Side-chain changes in a nanobody designed against VapC

A helical glutamate stood out at the modelled site on ribonuclease VapC from Rhizobiaceae, placing a negative charge beside a hydrophobic patch of leucine, valine and phenylalanine. Nothing was tested at the bench: all structures and effects on binding were computed.

Target sequence: MLKYLLDTNVVSELRKVGDGKADANVTKWVGAQDSNDLFISAITILEIERGILTIQRRDAAQGSRLRGWMDSRVRPEFAERVLPIDDAIATRCAHLHIPDRRNEADALIAATALVHGLTVVTRNVQDFDDTGVIVVDPWQD

Starting nanobody: QLQLVESGGGLVQAGGSMRLSCAASRNIVFFDAGWHRQAPGKQRELVAKIYNLITDYADSVKGRFTISRDNTKNTVYLQMNSLKVEDTAVYYCAAEDKRTRETYWGQGTQVTVSS

A model of the two together, with the target as the first chain:
């Protein structure tokens, strides 16, 4: 049974489901999965939180709406399925930076997937080229 | 340990609307929630589910039914619009604990759509 690590762009796309604006292929793909098979990285938590805090500075109303979504939907959904960055993941991540450095967040996500045996789900398949991670693009059929 | 109580069912004319509520006896924030229905002589079928940051619907109700939840009230809702005689069934609220995978069911509420 395959288990999946959702990249931040997938979680962000699913925020649009309530408005009917989420990509239909993404919605269908995620809806086909057992909730217990879907994980996110602590890096995804960092990215979403940073985005909310950034928006709150310029648009308090929008920031509050996104905070509500994060606290009432994302965190409860993944409460026991957020994977931390530990020694094994950090060590694996270091190997991914050789011979060529890559985006640090992508490397940590890839390393998390490799250590836990997860398939990465993302729009940006090329960001994981040559990492050894199996990748699914849920925007594609 | 979790009790679910449905309300809002009854008799409605075809084309009408009805809202079902499912009150939980405690906080269900860590549960996947759904509505199922069982018409006479048929198997219980999934109607709507809210999970994985999405809402999912049976083909027969897409565009007419909307599932939602209010975690502050420990309540799950099913808004049913453009009702058809074929929607007549007992409707059951379901909640699945994500941690234990245990599923809890309400006792059901009858929805009858008359022409």
């Amino acid at each position: 049974m395959l288990k999946y690590l959702l990249d931040t762009n997938v979680v962000s796309e699913l925020r649009k489901v309530g408005d009917g604006k989420a990509d239909a292929n993404v919605t269908k793909w995620v809806g086909a999965q057992d909730s217990n098979d879907l994980f996110i990285s602590a890096i995804t938590i960092l990215e979403i939180e940073r985005g909310i805090l950034t928006i709150q500075r310029r648009d308090a109303a929008q920031g509050s709406r996104l905070r509500g979504w994060m606290d009432s939907r994302v965190r409860p959904e993944f409460a026991e399925r957020v994977l931390p960055i530990d020694d094994a993941i950090a060590t694996r991540c270091a190997h991914l930076h050789i011979p060529d450095r890559r985006n640090e967040a992508d490397a940590l996500i890839a390393a998390t997937a490799l250590v836990h045996g997860l398939t990465v789900v993302t729009r940006n398949v090329q960001d994981f080229d040559d990492t050894g991670v199996i990748v699914v693009d849920p925007w594609q059929d | 340990q979790l009790q679910l109580v449905e309300s809002g069912g009854g008799l409605v004319q075809a084309g009408g609307s009805m809202r079902l509520s499912c009150a939980a006896s405690r906080n269900i924030v860590f549960f996947d929630a759904g509505w199922h229905r069982q018409a006479p002589g048929k198997q219980r079928e999934l109607v709507a589910k809210i999970y994985n940051l999405i809402t999912d619907y049976a083909d027969s109700v897409k565009g007419r039914f909307t599932i939602s939840r209010d975690n502050t009230k420990n309540t799950v809702y099913l808004q049913m619009n453009s009702l058809k005689v074929e929607d007549t069934a007992v409707y059951y609220c379901a909640a699945e604990d994500k941690r234990t995978r245990e599923t809890y069911w309400g006792q059901g509420t009858q929805v009858t759509v008359s022409s």

Numbering ran sequentially along each chain, without an antibody scheme. Initially, the binder's CDR2 loop (Ile50 to Ile54) lay across the patch, CDR1 reached target Pro76, and Lys98 in CDR3 paired with the glutamate, Glu77. Each mutant was made from the best design so far and compared with it, and only improvements were carried forward.

N52A changed a CDR2 asparagine that hydrogen-bonded to the backbone of target Val30 and Gln33 and rested against Val30 and Ser35. The mutant greatly underperformed the starting design in silico. It could not be placed reliably on the target, perhaps because alanine gave up the hydrogen bonds and offered little packing in return.

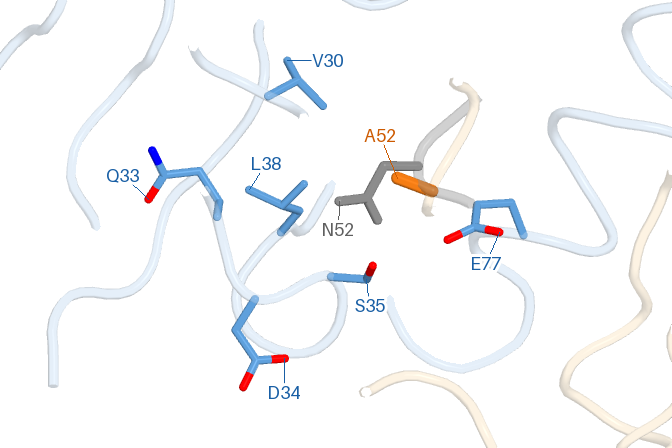
N52A near target Val30, Gln33 and Ser35, with the old side chain gray, the new one orange and target residues blue. Throughout, dashed lines are the polar contacts of just the one model drawn; the description keeps to bonds found in a majority of the models.

V29S/N52P replaced the same asparagine together with CDR1 Val29, which touched target Pro76. This pair also underperformed by a wide margin, leaving the binding mode uncertain. Proline restricts the backbone and may have distorted CDR2, although its effect could not be separated from that of the serine.

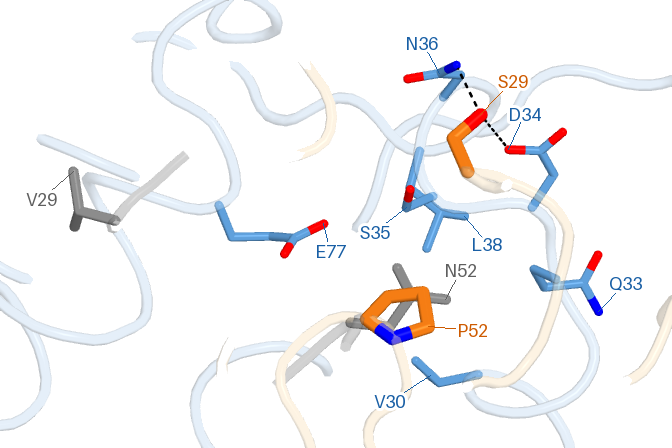
V29S/N52P with target Val30, Gln33, Ser35 and Asn36.

F30G removed a CDR1 ring that lay against target Pro76 and Ala79. It outperformed the starting design in silico and became the best design so far. The binder shifted: Gly30 only grazed target Asp34 and Asn36, while binder Val29 left Pro76 for Ser35 and Asn36, its backbone hydrogen-bonding to Ser35. Binder Tyr51 lost a hydrogen bond to target Gly31, but binder Asp32 no longer sat near the like charge of Glu77. Removing the ring probably allowed a more favorable seating.

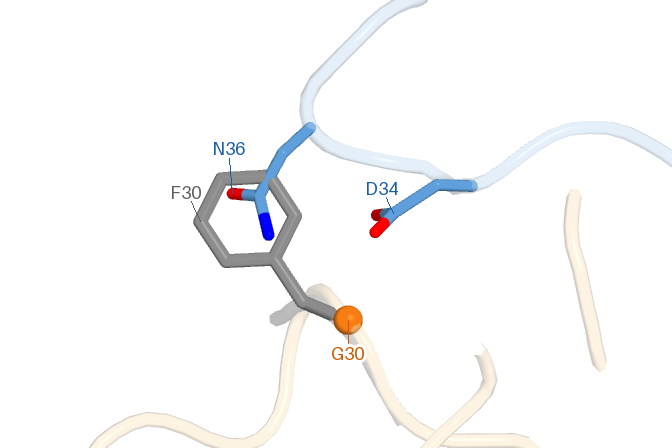
F30G near target Asp34 and Asn36, with the old binder laid onto the new pose.

In V29Y/L53W, the repositioned valine was changed along with CDR2 Leu53, which nestled among target Leu14, Arg73, Val74, Glu77 and Phe78. The mutant heavily underperformed the F30G design. No dependable complex emerged; either large ring could have overfilled a space suited to a smaller aliphatic group.

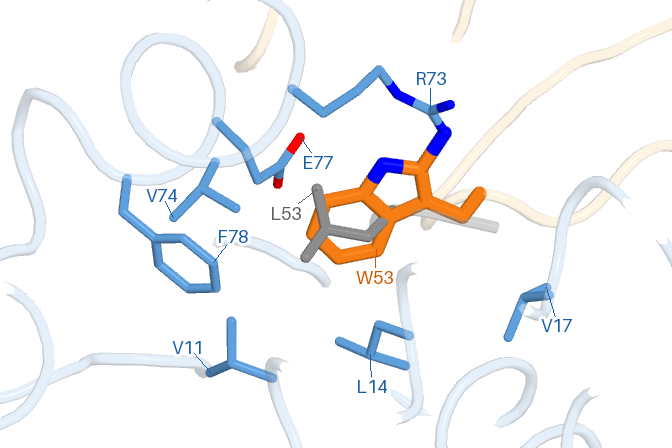
L53W among target Leu14, Arg73, Val74, Glu77 and Phe78.

N52D put a charge in place of binder Asn52, which since the shift also touched target Leu38 and hydrogen-bonded to Ser35. In silico it underperformed severely, and its placement was unresolved. Aspartate resembles asparagine in shape, so the likely cost was a partly buried carboxylate, unable to donate hydrogen bonds to the target backbone.

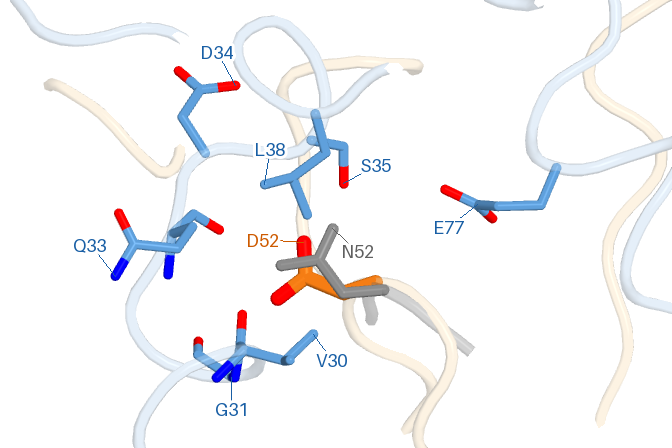
N52D laid onto the earlier design's pose, near target Val30, Gln33, Ser35 and Leu38.

K98E reversed the charge of the CDR3 lysine, which by then hydrogen-bonded to the backbone of target Gly31 and ran along Ala32, Gln33 and Asp34. The mutant underperformed the best design so far. Glu98 formed hydrogen bonds to target Ser35, while binder Val29 and Arg69 lost theirs to that residue. It also sat close to Asp34, suggesting charge repulsion.

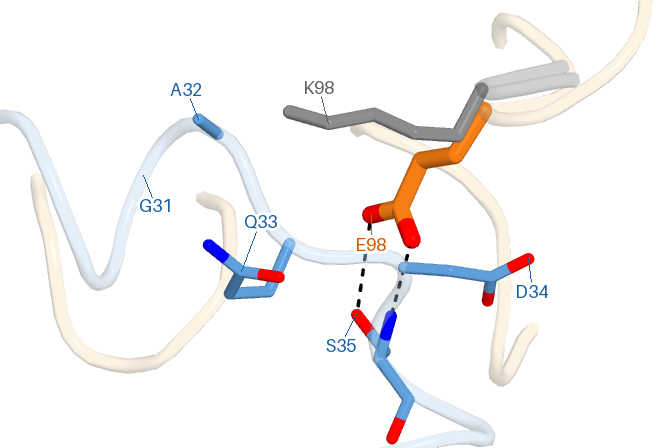
K98E beside target Gly31, Asp34 and Ser35.

T55V/K98L replaced that lysine and CDR2 Thr55, which only brushed target Val17 and Arg73. The pair roughly matched the best design so far in silico and was not kept. Val55 stayed peripheral, and Leu98 made no lasting contact. Binder Tyr51 gained hydrogen bonds to target Gln33 and Ser35, possibly offsetting the links that binder Arg69 lost to Ser35 and Glu77. A positive charge at position 98 thus appeared dispensable.

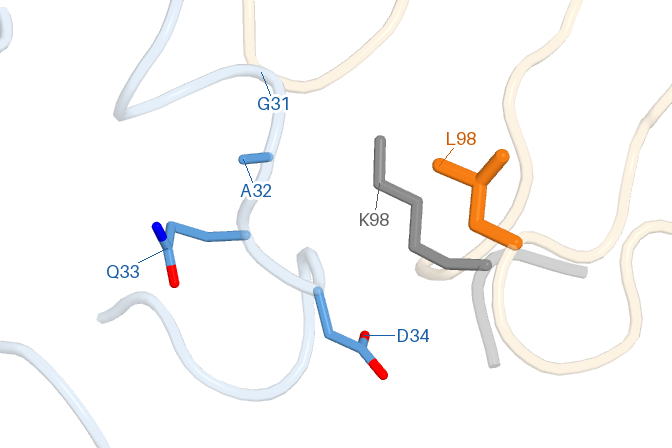
K98L with target Gly31, Ala32, Gln33 and Asp34.

I54W enlarged a CDR2 isoleucine that leaned on target Thr27 and Val30. It underperformed badly, with no trustworthy docking arrangement. The rigid indole was probably too large to lie against this helix while the rest of the loop stayed seated.

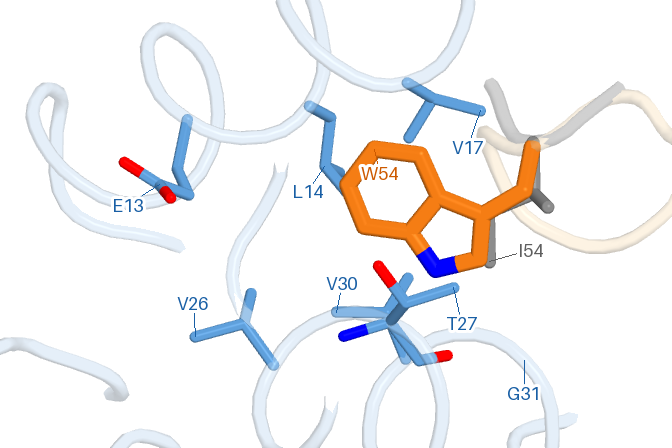
I54W laid onto the earlier design's pose, near target Leu14, Thr27 and Val30.

N52V exchanged the CDR2 asparagine, with its hydrogen bonds to target Val30, Gln33 and Ser35, for a nonpolar residue of similar size. The mutant outperformed the F30G design in silico and was carried forward. Val52 fitted against target Val30, Ser35 and Leu38, suggesting that a snug hydrophobic group could more than replace the amide. Nearby hydrogen bonds rearranged: the backbone of binder Val29 switched from Ser35 to Asn36, that of Gly30 engaged Ser35, and Tyr51 reached the Gln33 backbone. Binder Arg69 lost its links to Ser35 and Glu77.

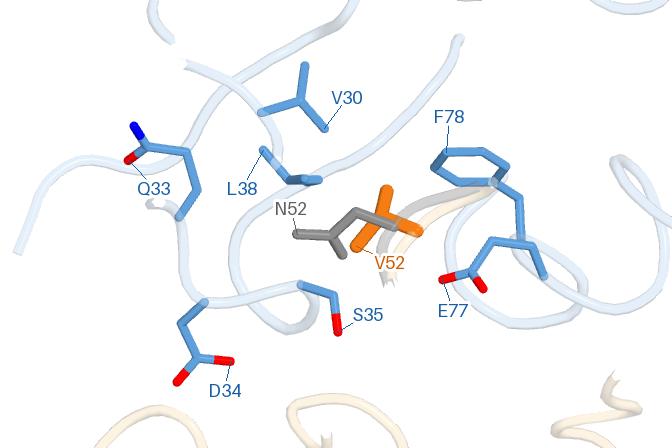
N52V among target Val30, Gln33, Ser35 and Leu38.

V52S placed a small hydroxyl side chain where the new valine met target Val30, Ser35 and Leu38. Serine underperformed valine in silico. It scarcely reached those residues, and the two new CDR1 backbone hydrogen bonds disappeared, although binder Arg69 regained its salt bridge to Glu77. The hollow was probably left underfilled.

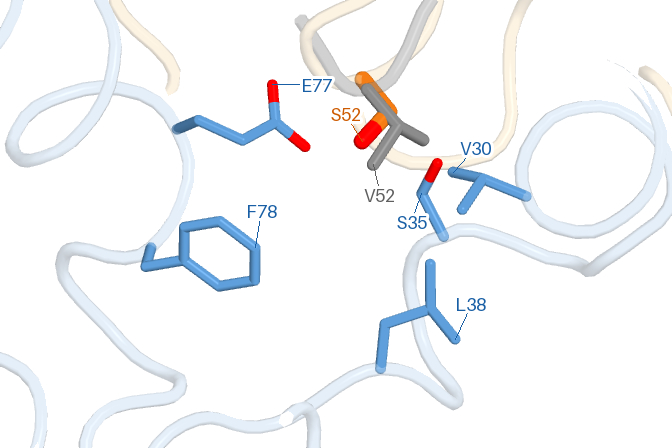
V52S with target Val30, Ser35 and Leu38.

Y51V/Y57T removed two binder tyrosines. Tyr51 covered target Gly31 and Ser35 and hydrogen-bonded to the backbone of Gln33 and Ser35, whereas Tyr57 only skimmed Arg73. The mutant greatly underperformed and could not be positioned with confidence. Loss of the more engaged Tyr51 was the likelier cause, but neither change was tried alone.

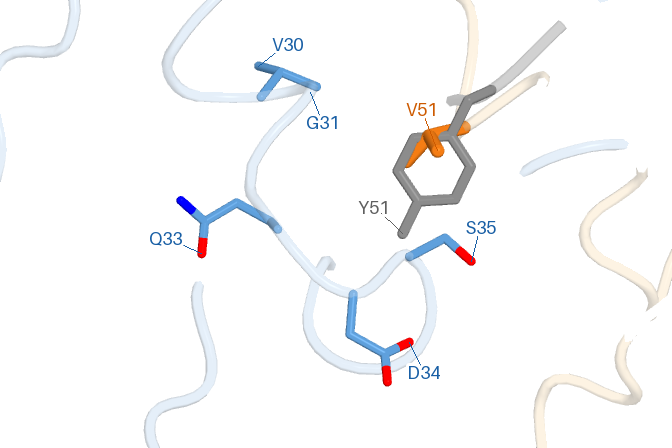
Y51V beside target Gly31, Gln33 and Ser35.

V52F introduced an aromatic ring at the binder valine's contact with target Val30, Ser35 and Leu38. The best design so far outperformed this mutant in silico. Phe52 kept those partners and also reached target Leu6, Leu14, Glu77 and Phe78, but binder Leu53 lost Val74, Ile54 lost Leu14 and Val29 lost Arg81. The ring seemed to gain its contacts at the expense of its neighbors.

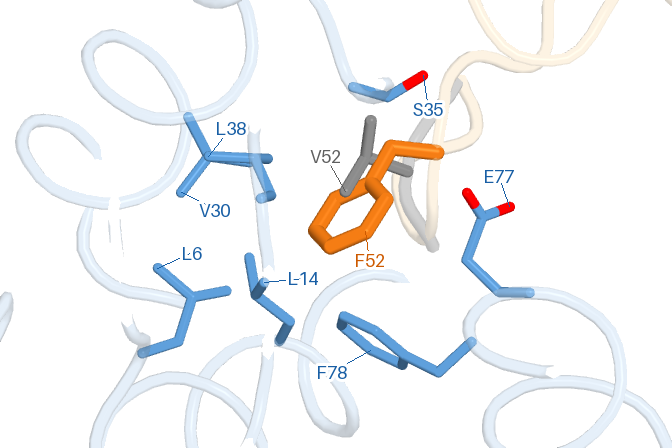
V52F among target Leu6, Leu14, Val30, Leu38 and Phe78.

D32M/A33M changed two CDR1 residues that had no persistent contact with the target. The pair outperformed the F30G/N52V design in silico, and both changes were retained. Neither methionine engaged the target steadily, but the salt bridge from framework Arg69 to target Glu77 returned. The contacts did not explain how; altered packing within the nanobody was one possibility.

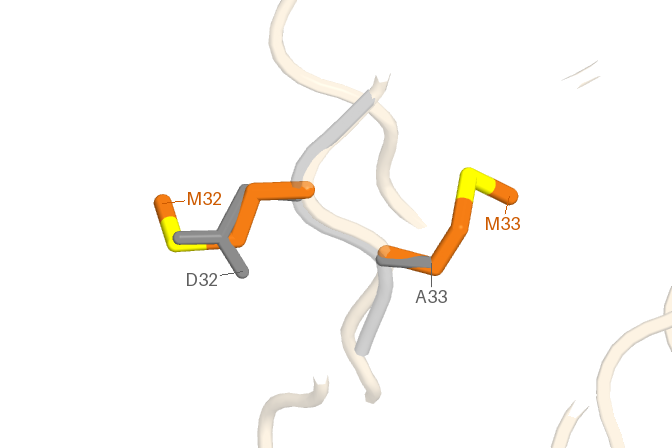
D32M/A33M, with no target residue close enough to be drawn.

V29L/L53F enlarged binder Val29, then against target Ser35, Asn36 and Arg81, and binder Leu53, still in the patch around Leu14, Val74 and Phe78. The mutant underperformed the methionine-bearing design by a large margin. Phe53 kept the leucine's partners, but Leu29 lost target Ser35, binder Val52 lost Ser35 and Leu38, and Ile54 lost Leu14. Added bulk at either position may have pried the adjacent residues away.

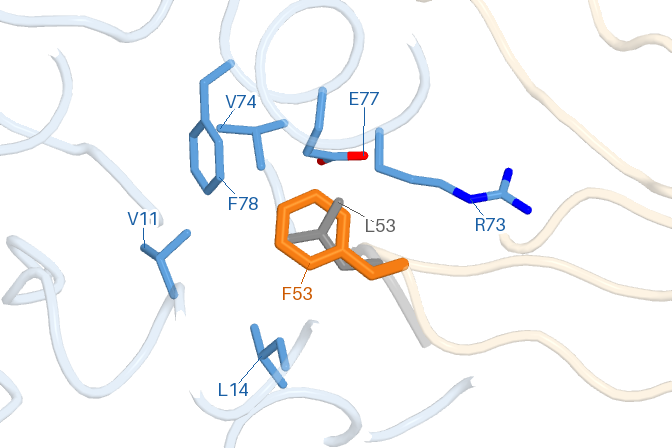
L53F, from V29L/L53F, with target Leu14, Val74 and Phe78.

G30A/Y57R changed binder Gly30, whose backbone hydrogen-bonded to target Ser35, and Tyr57, at the fringe of target Arg73. In silico, the combination underperformed sharply. Ala30 lacked that hydrogen bond, Arg57 merely grazed target Gly18, and binder Val29 lost Arg81 as its backbone bond slipped from Asn36 to Ser35. Even a methyl group may have disturbed the close approach of CDR1, though the arginine could have contributed.

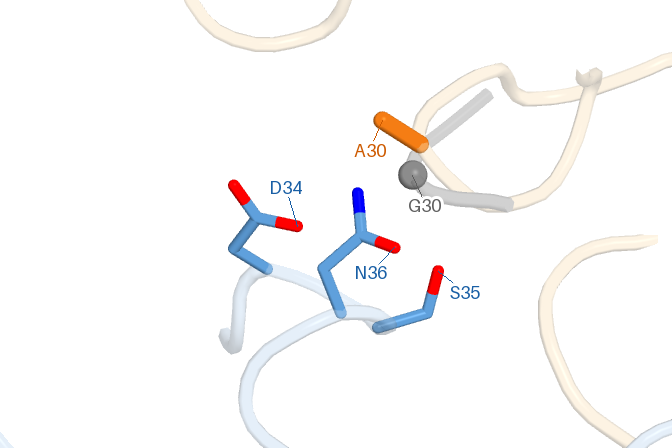
G30A beside target Asp34, Ser35 and Asn36.

V29S/L53F combined a serine at the binder valine facing target Ser35, Asn36 and Arg81 with a ring at the leucine in the hydrophobic patch. It strongly underperformed the best design so far. Ser29 hydrogen-bonded to Asn36 and Arg81, and Phe53 retained the leucine's partners, but framework Arg69 and Asn71 lost their salt bridge and backbone-directed bonds at target Pro76 and Glu77. Both L53F mutants fared similarly, which cast suspicion on the ring, although both also lacked Val29.

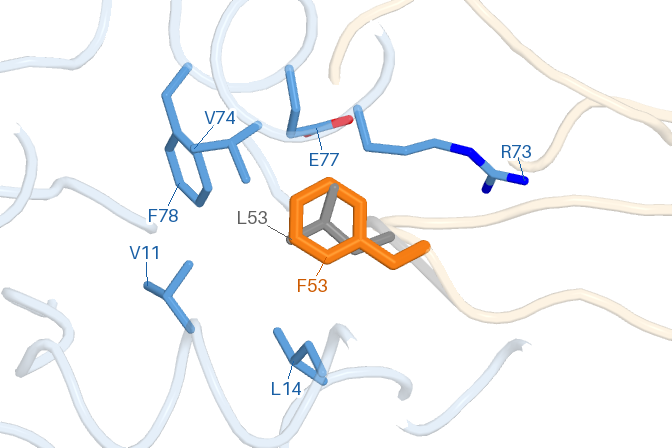
L53F, from V29S/L53F, with target Arg73, Val74, Glu77 and Phe78.

G30N/Y51G altered two binder residues that hydrogen-bonded to the target's Gln33 to Ser35 stretch, with Tyr51 also covering Gly31. This mutant underperformed drastically in silico, and no reliable binding mode was found. Crowding at position 30, loss of the tyrosine, or both could have been responsible.

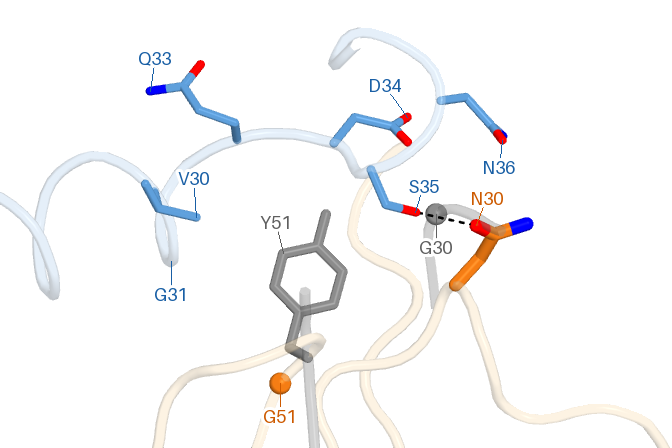
G30N/Y51G near target Gly31, Gln33, Ser35 and Asn36.

I54Y/R99N replaced binder Ile54, which contacted target Leu14, Thr27 and Val30, and CDR3 Arg99, which formed a salt bridge with target Asp34. Together the changes underperformed by a wide margin. Tyr54 lay against target Val17 and Thr27, away from Leu14 and Val30, and Asn99 offered Asp34 a hydrogen bond without charge pairing. Framework backbone bonds to target Arg73 and Pro76 were also lost. A poorly fitting ring and the missing charge were both plausible causes.

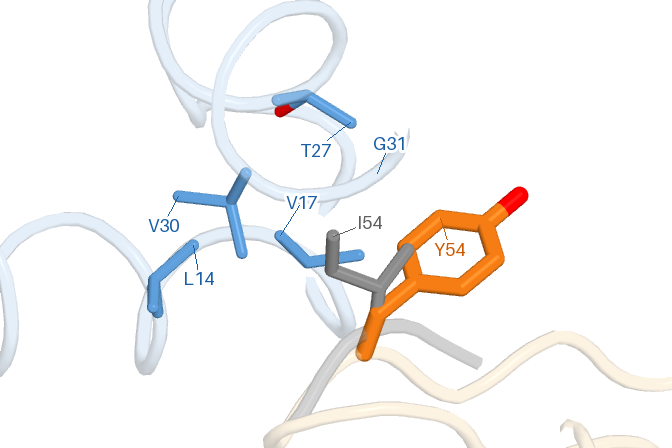
I54Y with target Leu14, Val17, Thr27 and Val30.

The best design overall carried F30G/D32M/A33M/N52V. It far outperformed the starting nanobody in silico, and its interface was predicted with confidence.

Final sequence: QLQLVESGGGLVQAGGSMRLSCAASRNIVGFMMGWHRQAPGKQRELVAKIYVLITDYADSVKGRFTISRDNTKNTVYLQMNSLKVEDTAVYYCAAEDKRTRETYWGQGTQVTVSS

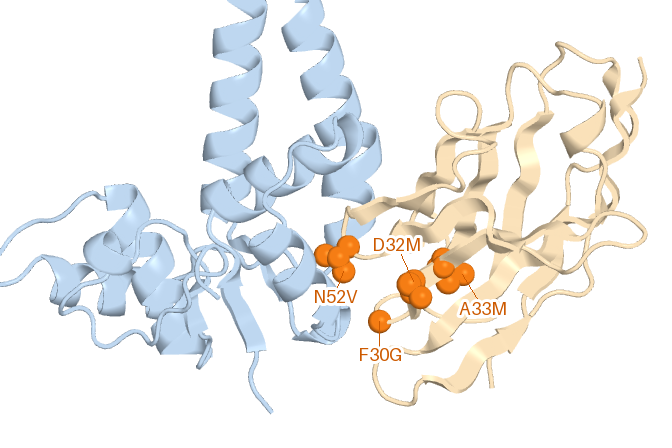
The final complex, with the target pale blue, the binder pale orange and side chains that differ from the start as orange spheres.

The predictions favored a binder built around medium-sized aliphatic side chains in CDR2: Val52 against target Val30, Ser35 and Leu38, Leu53 among Leu14, Val74 and Phe78, and Ile54 against Leu14, Thr27 and Val30. Beside this core, they favored valine at binder position 29, glycine at 30 and tyrosine at 51, which together hydrogen-bonded along target Gln33 to Asn36. The methionine pair at 32 and 33 appeared to help indirectly. At the rim, binder Arg69 and Arg99 paired with target Glu77 and Asp34, while framework Ile67 and Asn71 hydrogen-bonded to the helix bearing Arg73 and Pro76.

The predictions disfavored very small, acidic or aromatic residues at binder position 52, tryptophan at 54, and glutamate at 98, near target Asp34. Paired changes also argued, less directly, against rings at 53, side chains at 30 and removal of Tyr51. Across the hydrophobic patch, the modelled interface rewarded side chains that filled their space without displacing their neighbors.